# Minibinder design against a Bacteroidales DUF3791 domain-containing protein

Target sequence: MSKDIVDFVTYCIGNLARRLNLSAGEVYRMLKDSGILSEYIVPSYDVLHTFSKEYLMEDLIEYMREKGVLIFMKQPHDEAYHAILEAKYSRIISEISEMHDVSIEQAMEIFYTSELLPLLEDGVADLHCRSDKYLAEEIWREFCEKKYREDDEHAFT

Starting binder: GLSEEEREELEKAKLREKAEREFGKLKRKLIMRVAKIENKELREESEKELAEADEEFEKILAKEEDEEKLAEALEKVVEHLEKFIEKKLAEDAQ

Folding the sequences together gives this model.
């Protein structure tokens, strides 16, 4: 293994560690145990080193997911990702309460029982990138539709 | 519940994510083959073709909403890229 390839491997490990919020040793073991290091990074150096940092990191992360070594990255499992989402959820709950004059307790109930929440957690349709107000209105609309259906059911009895 | 329009957007996003994963898998196999090209000029030509395939893939994702048509269009992009790289590998062996 040439010095240029060693430098590239340490560059990949370092940038992955920073992006994934893992130690370099953890990343090394993941890349080694998955075969990505010996079967992809090293033998494909002549191509991979020409990629931009962002493109290369996204490619390697997706390959790590494919190999099953990024279990916490398959879902929003890492603590930093969860903390960001939880802060967003707090803001959405506050928006529901403010926009529709309901208590925070009622807004939390509406939010945590919404059908939209699991889609947010899974990152479906980039919903987690939508504004807090937009998501608050969508959740409120869902709540109102459920309430209207329940009222109609009682009306028939 | 999600509206019918919201459900359609969700299914389109799932389709795009699936296509991105499948294209990524195929592209990595081709990257490994391009890296075996010893001639620097032929390798660079193949890298350019890889980048052009990325651009074409993005255009297909932006326009195509039907799963069968998307799969068909992506198959054509990959087949073209595979043929291009095989040709460059053969030229490199001469």

All structures and effects described here are computed, and none comes from a binding measurement.

## Around target V47 and D59

The first variant swaps I to W at position 31 and E to W at position 47, and the prediction is strongly unfavorable. Binder I31, on helix 1, sits against target Y40, V47, L48 and F51, while E47, on helix 2, rests on target V47. With two tryptophans, the model finds no reliable placement for the binder. The rings may be too bulky for this patch, though neither is tested alone. The starting binder remains the working design.

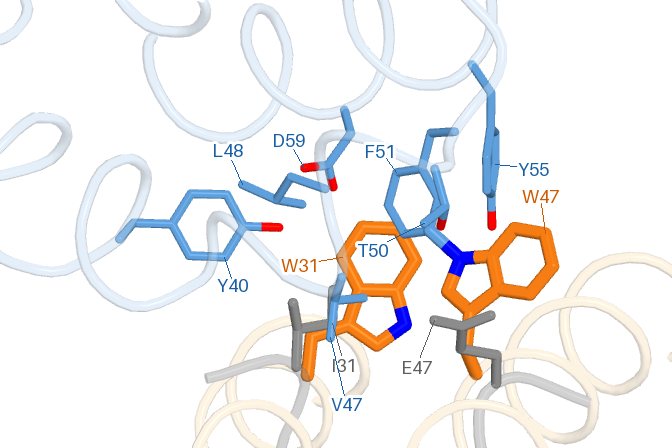
I to W at position 31 and E to W at position 47 near target Y40, V47, L48 and F51, with old side chains gray, new ones orange and target residues blue. Dashes in these pictures mark polar contacts in a single prediction; a bond that most other predictions lack is treated as absent in the text.

Swapping R to V at position 28 appears, in the model, to be very unfavorable to binding. Binder R28 lies against target Y40, D59 and Y63 and forms salt bridges with D59 and E66. Valine has neither the reach nor the charge for this, and no dependable complex emerges.

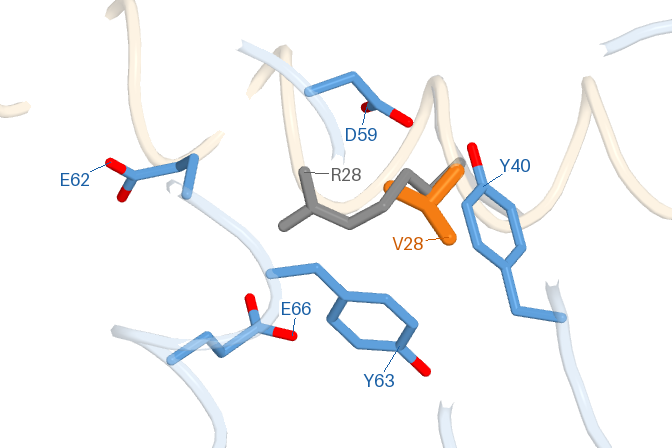
R to V at position 28, overlaid on the earlier pose near target Y40, D59, Y63 and E66.

R to M at position 28 makes the binder a much poorer predicted partner for the target. Methionine is long and flexible but cannot form salt bridges, and the docking again becomes uncertain. Length alone does not seem to be enough.

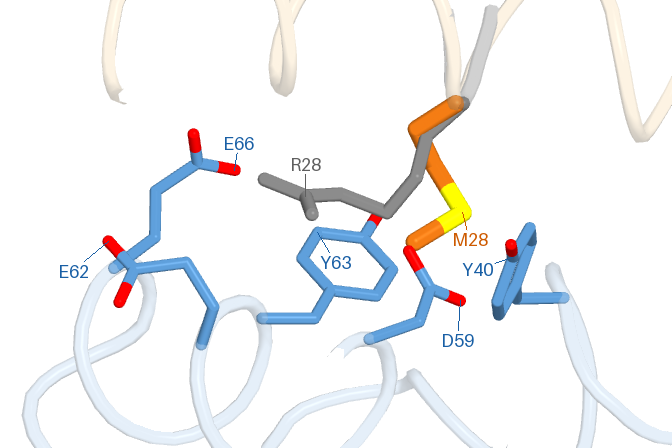
R to M at position 28, overlaid on the earlier pose near target D59, Y63 and E66.

Together, I to V at position 31 and E to K at position 47 leave the predicted hold on the target about as it was. Binder V31 meets the same four target residues as isoleucine, and K47 stays on target V47 while adding a hydrogen bond to the backbone of D46. Binder R21 settles against target E62, but binder R43 leaves target V47 and binder D54 leaves target Y55. Gains and losses may cancel, and the working design is unchanged.

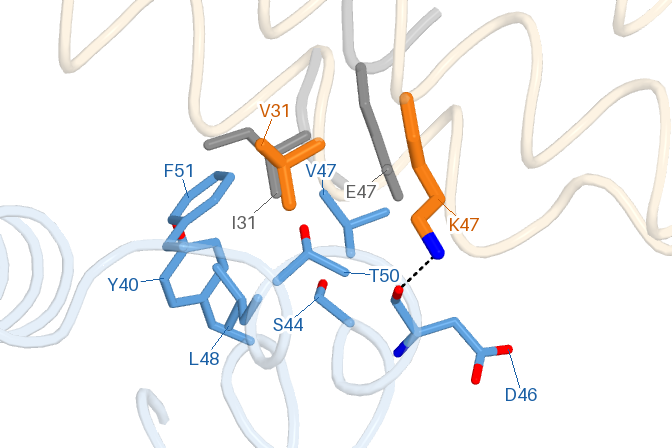
I to V at position 31 and E to K at position 47 beside target D46, V47, L48 and F51.

The variant with R to K at position 28 is expected to lose much of its affinity. The positive charge survives, yet the model cannot settle on a binding arrangement. Arginine's longer side chain and broad guanidinium group probably span target D59 and E66 in a way that lysine's single amine cannot. R28 stays.

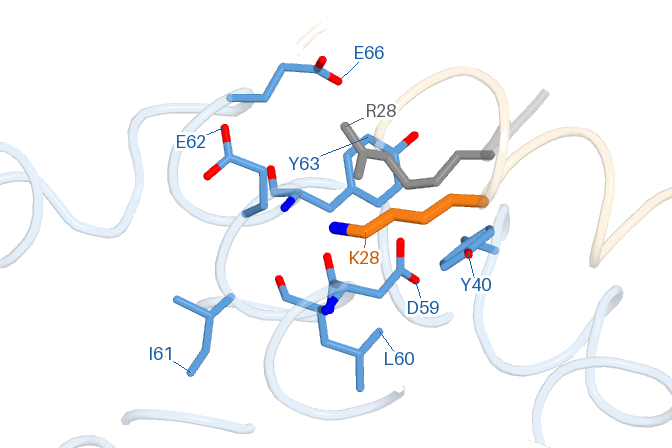
R to K at position 28, overlaid on the earlier pose near target D59, E62 and E66.

Combining R to K at position 21, I to V at position 31 and E to K at position 47 helps predicted binding. Where R21 only grazes target E62, K21 lies against it and hydrogen bonds to target Q75. The binder shifts, so that V31 touches only target V47 and L48, and K47 gains a salt bridge with target D46 alongside its backbone hydrogen bond. Since the swaps at 31 and 47 make little difference as a pair, K21 appears to tip the balance. All three enter the working design.

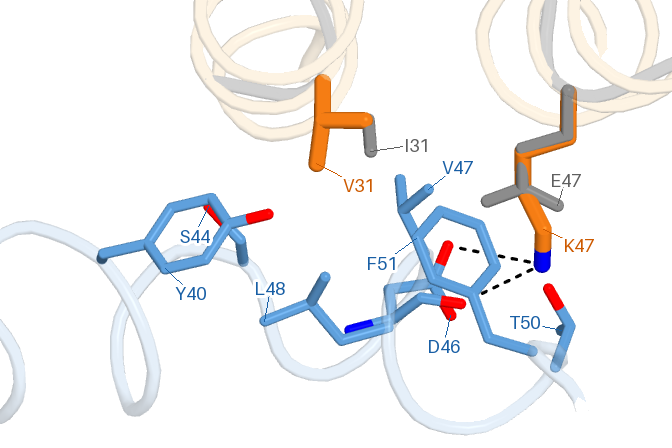
I to V at position 31 and E to K at position 47 near target D46, V47 and L48, with the old binder overlaid on the new pose.

For M to W at position 32, the computed effect is highly unfavorable. Binder M32 lies against target Y40 and Y63, and with tryptophan there the complex is no longer well defined. A flexible methionine can presumably mold itself to the tyrosines where a rigid indole cannot, so it is kept.

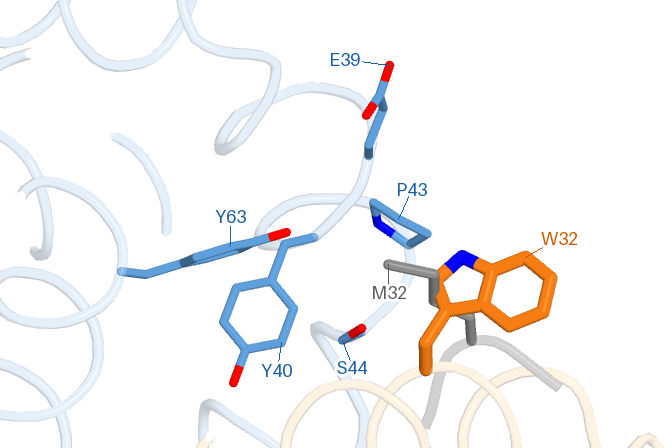
M to W at position 32 beside target Y40, S44 and Y63.

## Target Y81, F51 and the center of the interface

It seems that L to A at position 10 is largely inconsequential for predicted binding. Binder L10, early in helix 1, touches target Y81 and I84. Alanine makes no lasting contact and the binder repositions, which suggests that this leucine contributes little at this stage. The working design keeps L10.

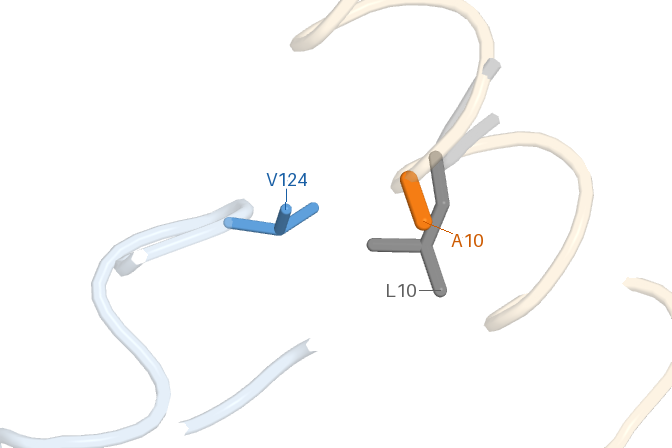
L to A at position 10 near target V124, with the old binder overlaid on the new pose.

K to M at position 27 with D to K at position 54 makes the binder engage the target better in the model. M27 rests on target F51, as the lysine did, but without a charge beside the ring. K54, on helix 2, reaches target Y55, which D54 had stopped touching. The binder shifts and V31 regains target F51. Long side chains with hydrocarbon stems plausibly suit these aromatic residues, though the credit cannot be divided. Both swaps are carried forward.

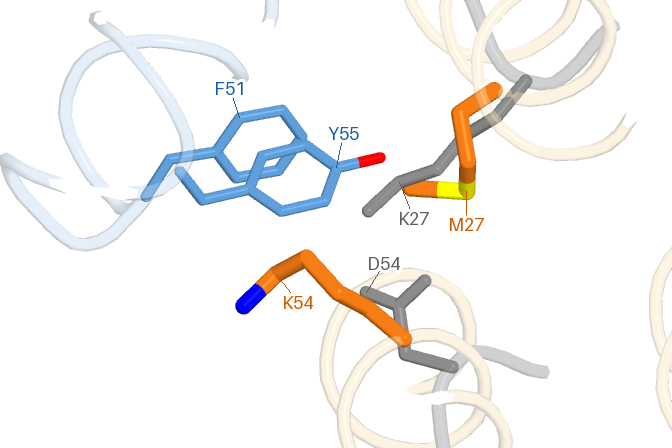
K to M at position 27 and D to K at position 54 beside target F51 and Y55.

Three swaps, K to Q at position 25, R to K at position 28 and V to I at position 31, leave the modelled grip far looser. Q25 stays against target E66 and hydrogen bonds to it. K28 forms salt bridges with target D59 and E62, where arginine pairs with D59 and E66, and I31 lacks valine's contact with target Y40. In the shifted pose, binder K47 also loses its salt bridge with target D46. K28 is the leading suspect, given its earlier result alone, and none of the three is kept.

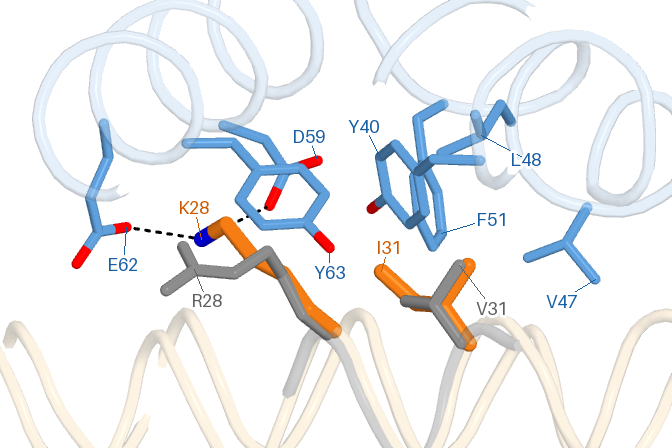
R to K at position 28 and V to I at position 31 near target Y40, F51, D59 and E62, with the old binder overlaid on the new pose.

The variant with R to F at position 28, V to I at position 34 and K to L at position 47 is predicted to lose a great deal of affinity. It removes the binder's salt bridges to target D59, E66 and D46 and enlarges a side chain resting on target V47. No convincing complex results. Losing R28 could be enough, so this says little about the other two swaps.

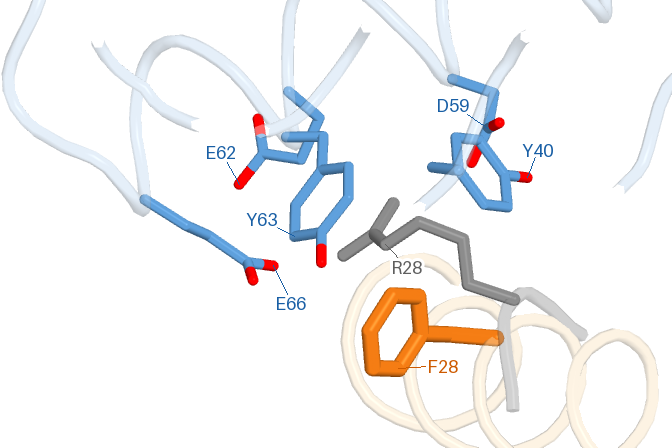
R to F at position 28, overlaid on the earlier pose near target Y40, D59, Y63 and E66.

## Around target H77 and H128

For this binder, K to E at position 14 is predicted to help binding. K14 has no stable partner, whereas E14 lies against target Y81 and hydrogen bonds to target H128. As the pose adjusts, binder E6 meets target I84 and forms a salt bridge with R91, and binder L10 settles on target Y81. The benefit may come from seating this whole end of helix 1. E14 joins the working design.

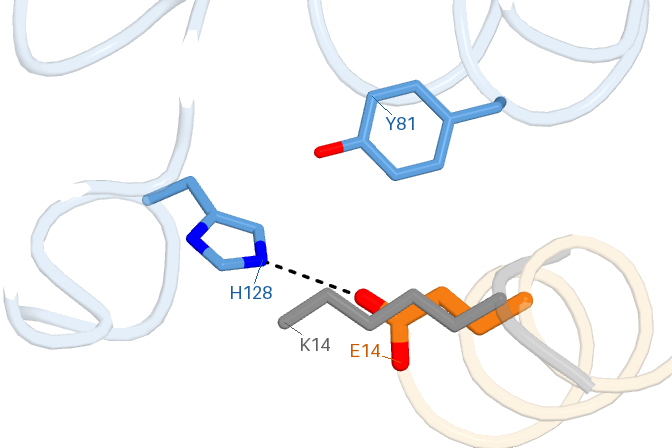
K to E at position 14 beside target Y81 and H128, with the old binder overlaid on the new pose.

L to I at position 10, E to L at position 17 and A to W at position 35 together give a sharply unfavorable prediction. In the working design, L10 touches target Y81 and H128, E17 hydrogen bonds to target H77 and the backbone of D78, and A35 sits against target S44. The variant cannot be docked with any certainty. Leucine cannot make those hydrogen bonds and tryptophan may crowd S44, but the causes are not separated.

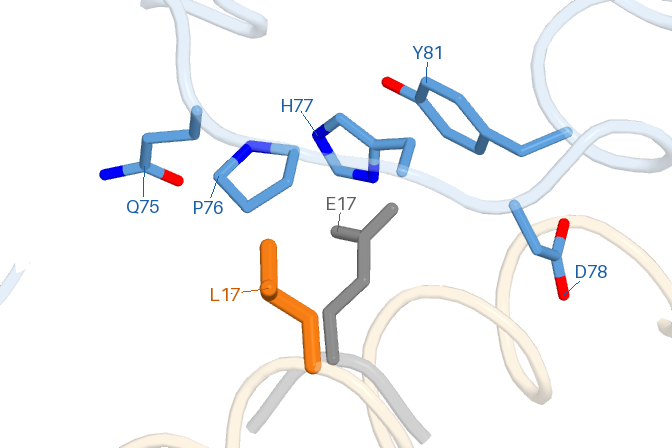
E to L at position 17 near target H77, D78 and Y81.

In the model, E to K at position 14 paired with L to H at position 50 seems to matter little for binding. K14 gives up target Y81 but hydrogen bonds to H128, so that bond does not require glutamate. H50 reaches target F51, whereas L50 only brushes V47. This new contact may offset the reversal at position 14. The working design stays as it is.

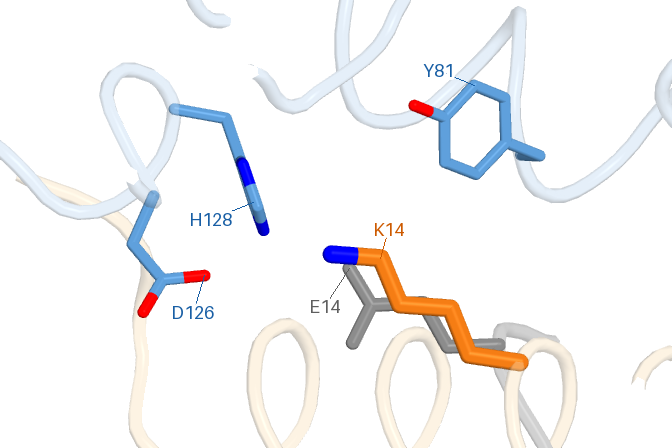
E to K at position 14 near target Y81, D126 and H128.

## Target D46, F51 and the periphery

Swapping K to Q at both positions 25 and 47 makes the predicted binding much worse. Q25 touches and hydrogen bonds to target E66. Q47 keeps target V47 and the hydrogen bond to the D46 backbone, but loses the salt bridge. With so much contact preserved, the likely cost is removing positive charge beside two acidic target residues. Both lysines are retained, though their separate importance is unknown.

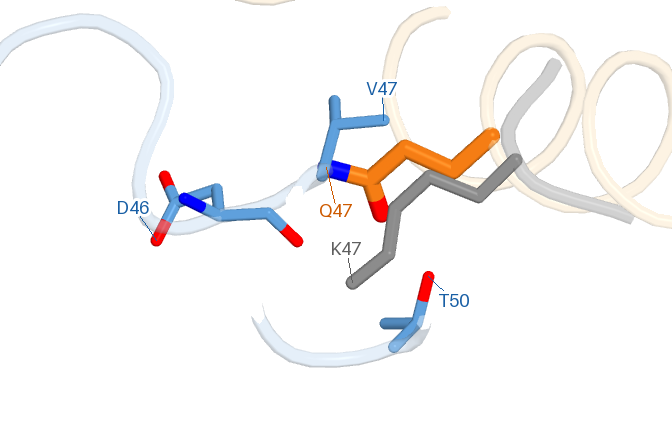
K to Q at position 47 beside target D46, V47 and T50.

K to E at position 40 leaves the computed hold essentially unchanged. Neither side chain at this helix 2 position stays in touch with the target, which probably explains why reversing the charge matters so little. Binder L10 slips off target H128 without evident cost, and the swap is not adopted.

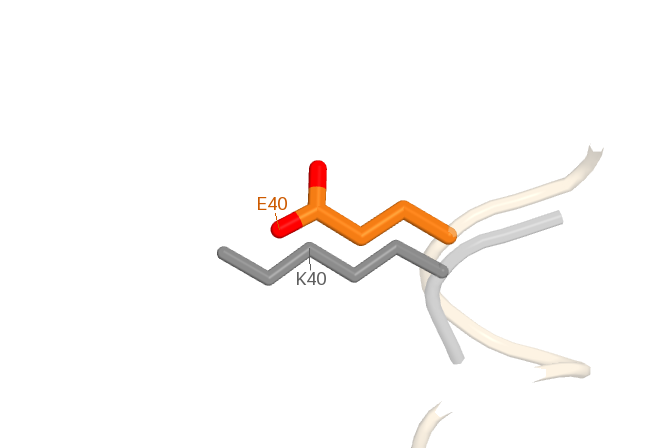
K to E at position 40, with no target residue close enough to draw.

The variant with L to F at position 50 and E to P at position 67 is expected to gain affinity. F50 lies against target F51, an aromatic pairing that replaces leucine's marginal contact with V47. Binder K54 also reaches target F51 and binder E58 reaches target Y55, while binder K47 leaves target V47. Position 67, in helix 3, is off the interface with either residue. Better coverage of F51 and Y55 is the natural explanation, although an indirect effect of proline cannot be excluded. Both swaps pass into the working design.

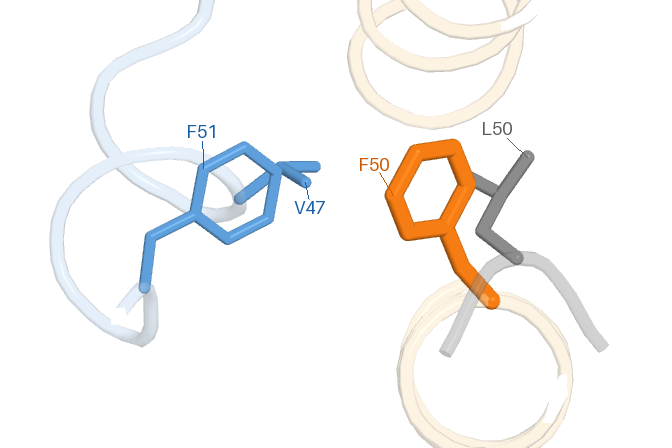
L to F at position 50 beside target V47 and F51.

K to Q at position 36 together with F to K at position 84 hinders modelled binding. Neither binder position holds a contact with the target before or after. Binder E58 loses target Y55 and binder E17 comes close to the like charge of target D78, but the contacts do not reveal how the swaps cause this. Both are dropped.

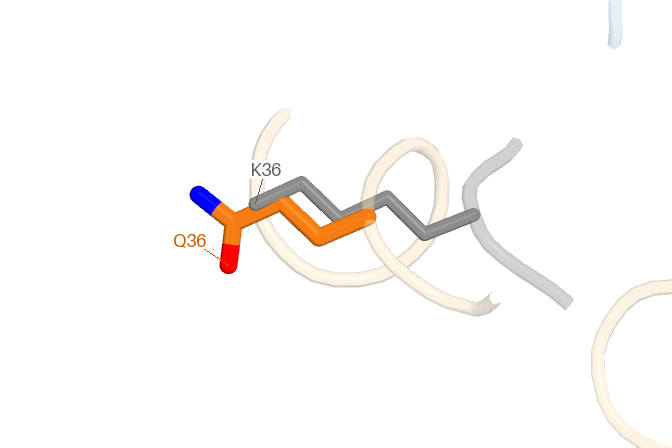
K to Q at position 36, with no target residue close enough to draw.

## The resulting complex

The best design carries E14, K21, M27, V31, K47, F50, K54 and P67. Its interface is modelled with confidence, and its predicted binding is far better than that of the starting binder.

Final binder: GLSEEEREELEKAELREKAEKEFGKLMRKLVMRVAKIENKELREESKKEFAEAKEEFEKILAKEEDPEKLAEALEKVVEHLEKFIEKKLAEDAQ

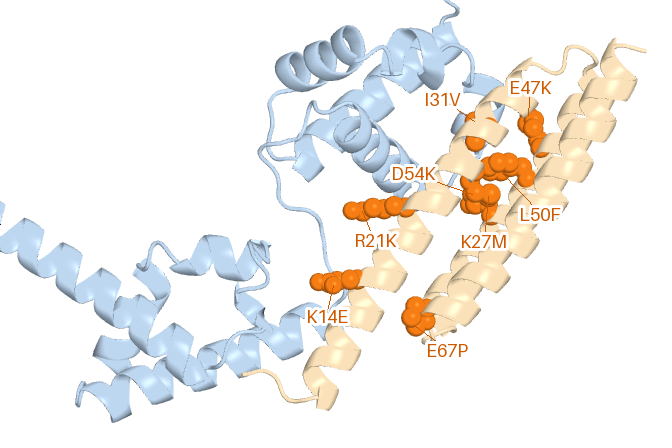
The whole final complex, with the target pale blue, the binder pale orange and side chains that differ from the start as orange spheres.

## What the target wants

Most clearly, the predictions favor arginine at binder position 28, bridging target D59 and E66 beside Y40 and Y63. They also favor lysines facing the target's acidic surface: binder K21 at E62 and Q75, K25 at E66, and K47 at D46.

The hydrophobic patch of target Y40, V47, L48 and F51 suits a compact branched residue at binder position 31, flanked by M32, V34 and A35. Target F51 and Y55 accept an aromatic ring at binder position 50 and a long side chain at 54, though both arrive with other swaps. Early in helix 1, the favored design has E6 against target R91, E14 against target Y81 and E17 hydrogen bonding to target H77 and D78.

The predictions argue against replacing binder R28, even with lysine, neutralizing K25 and K47 together, or placing tryptophan at position 32. Tryptophans at 31, 35 and 47 are also suspect, though seen only in combinations. Even swaps away from the interface, such as the pair at 36 and 84, can weaken predicted binding.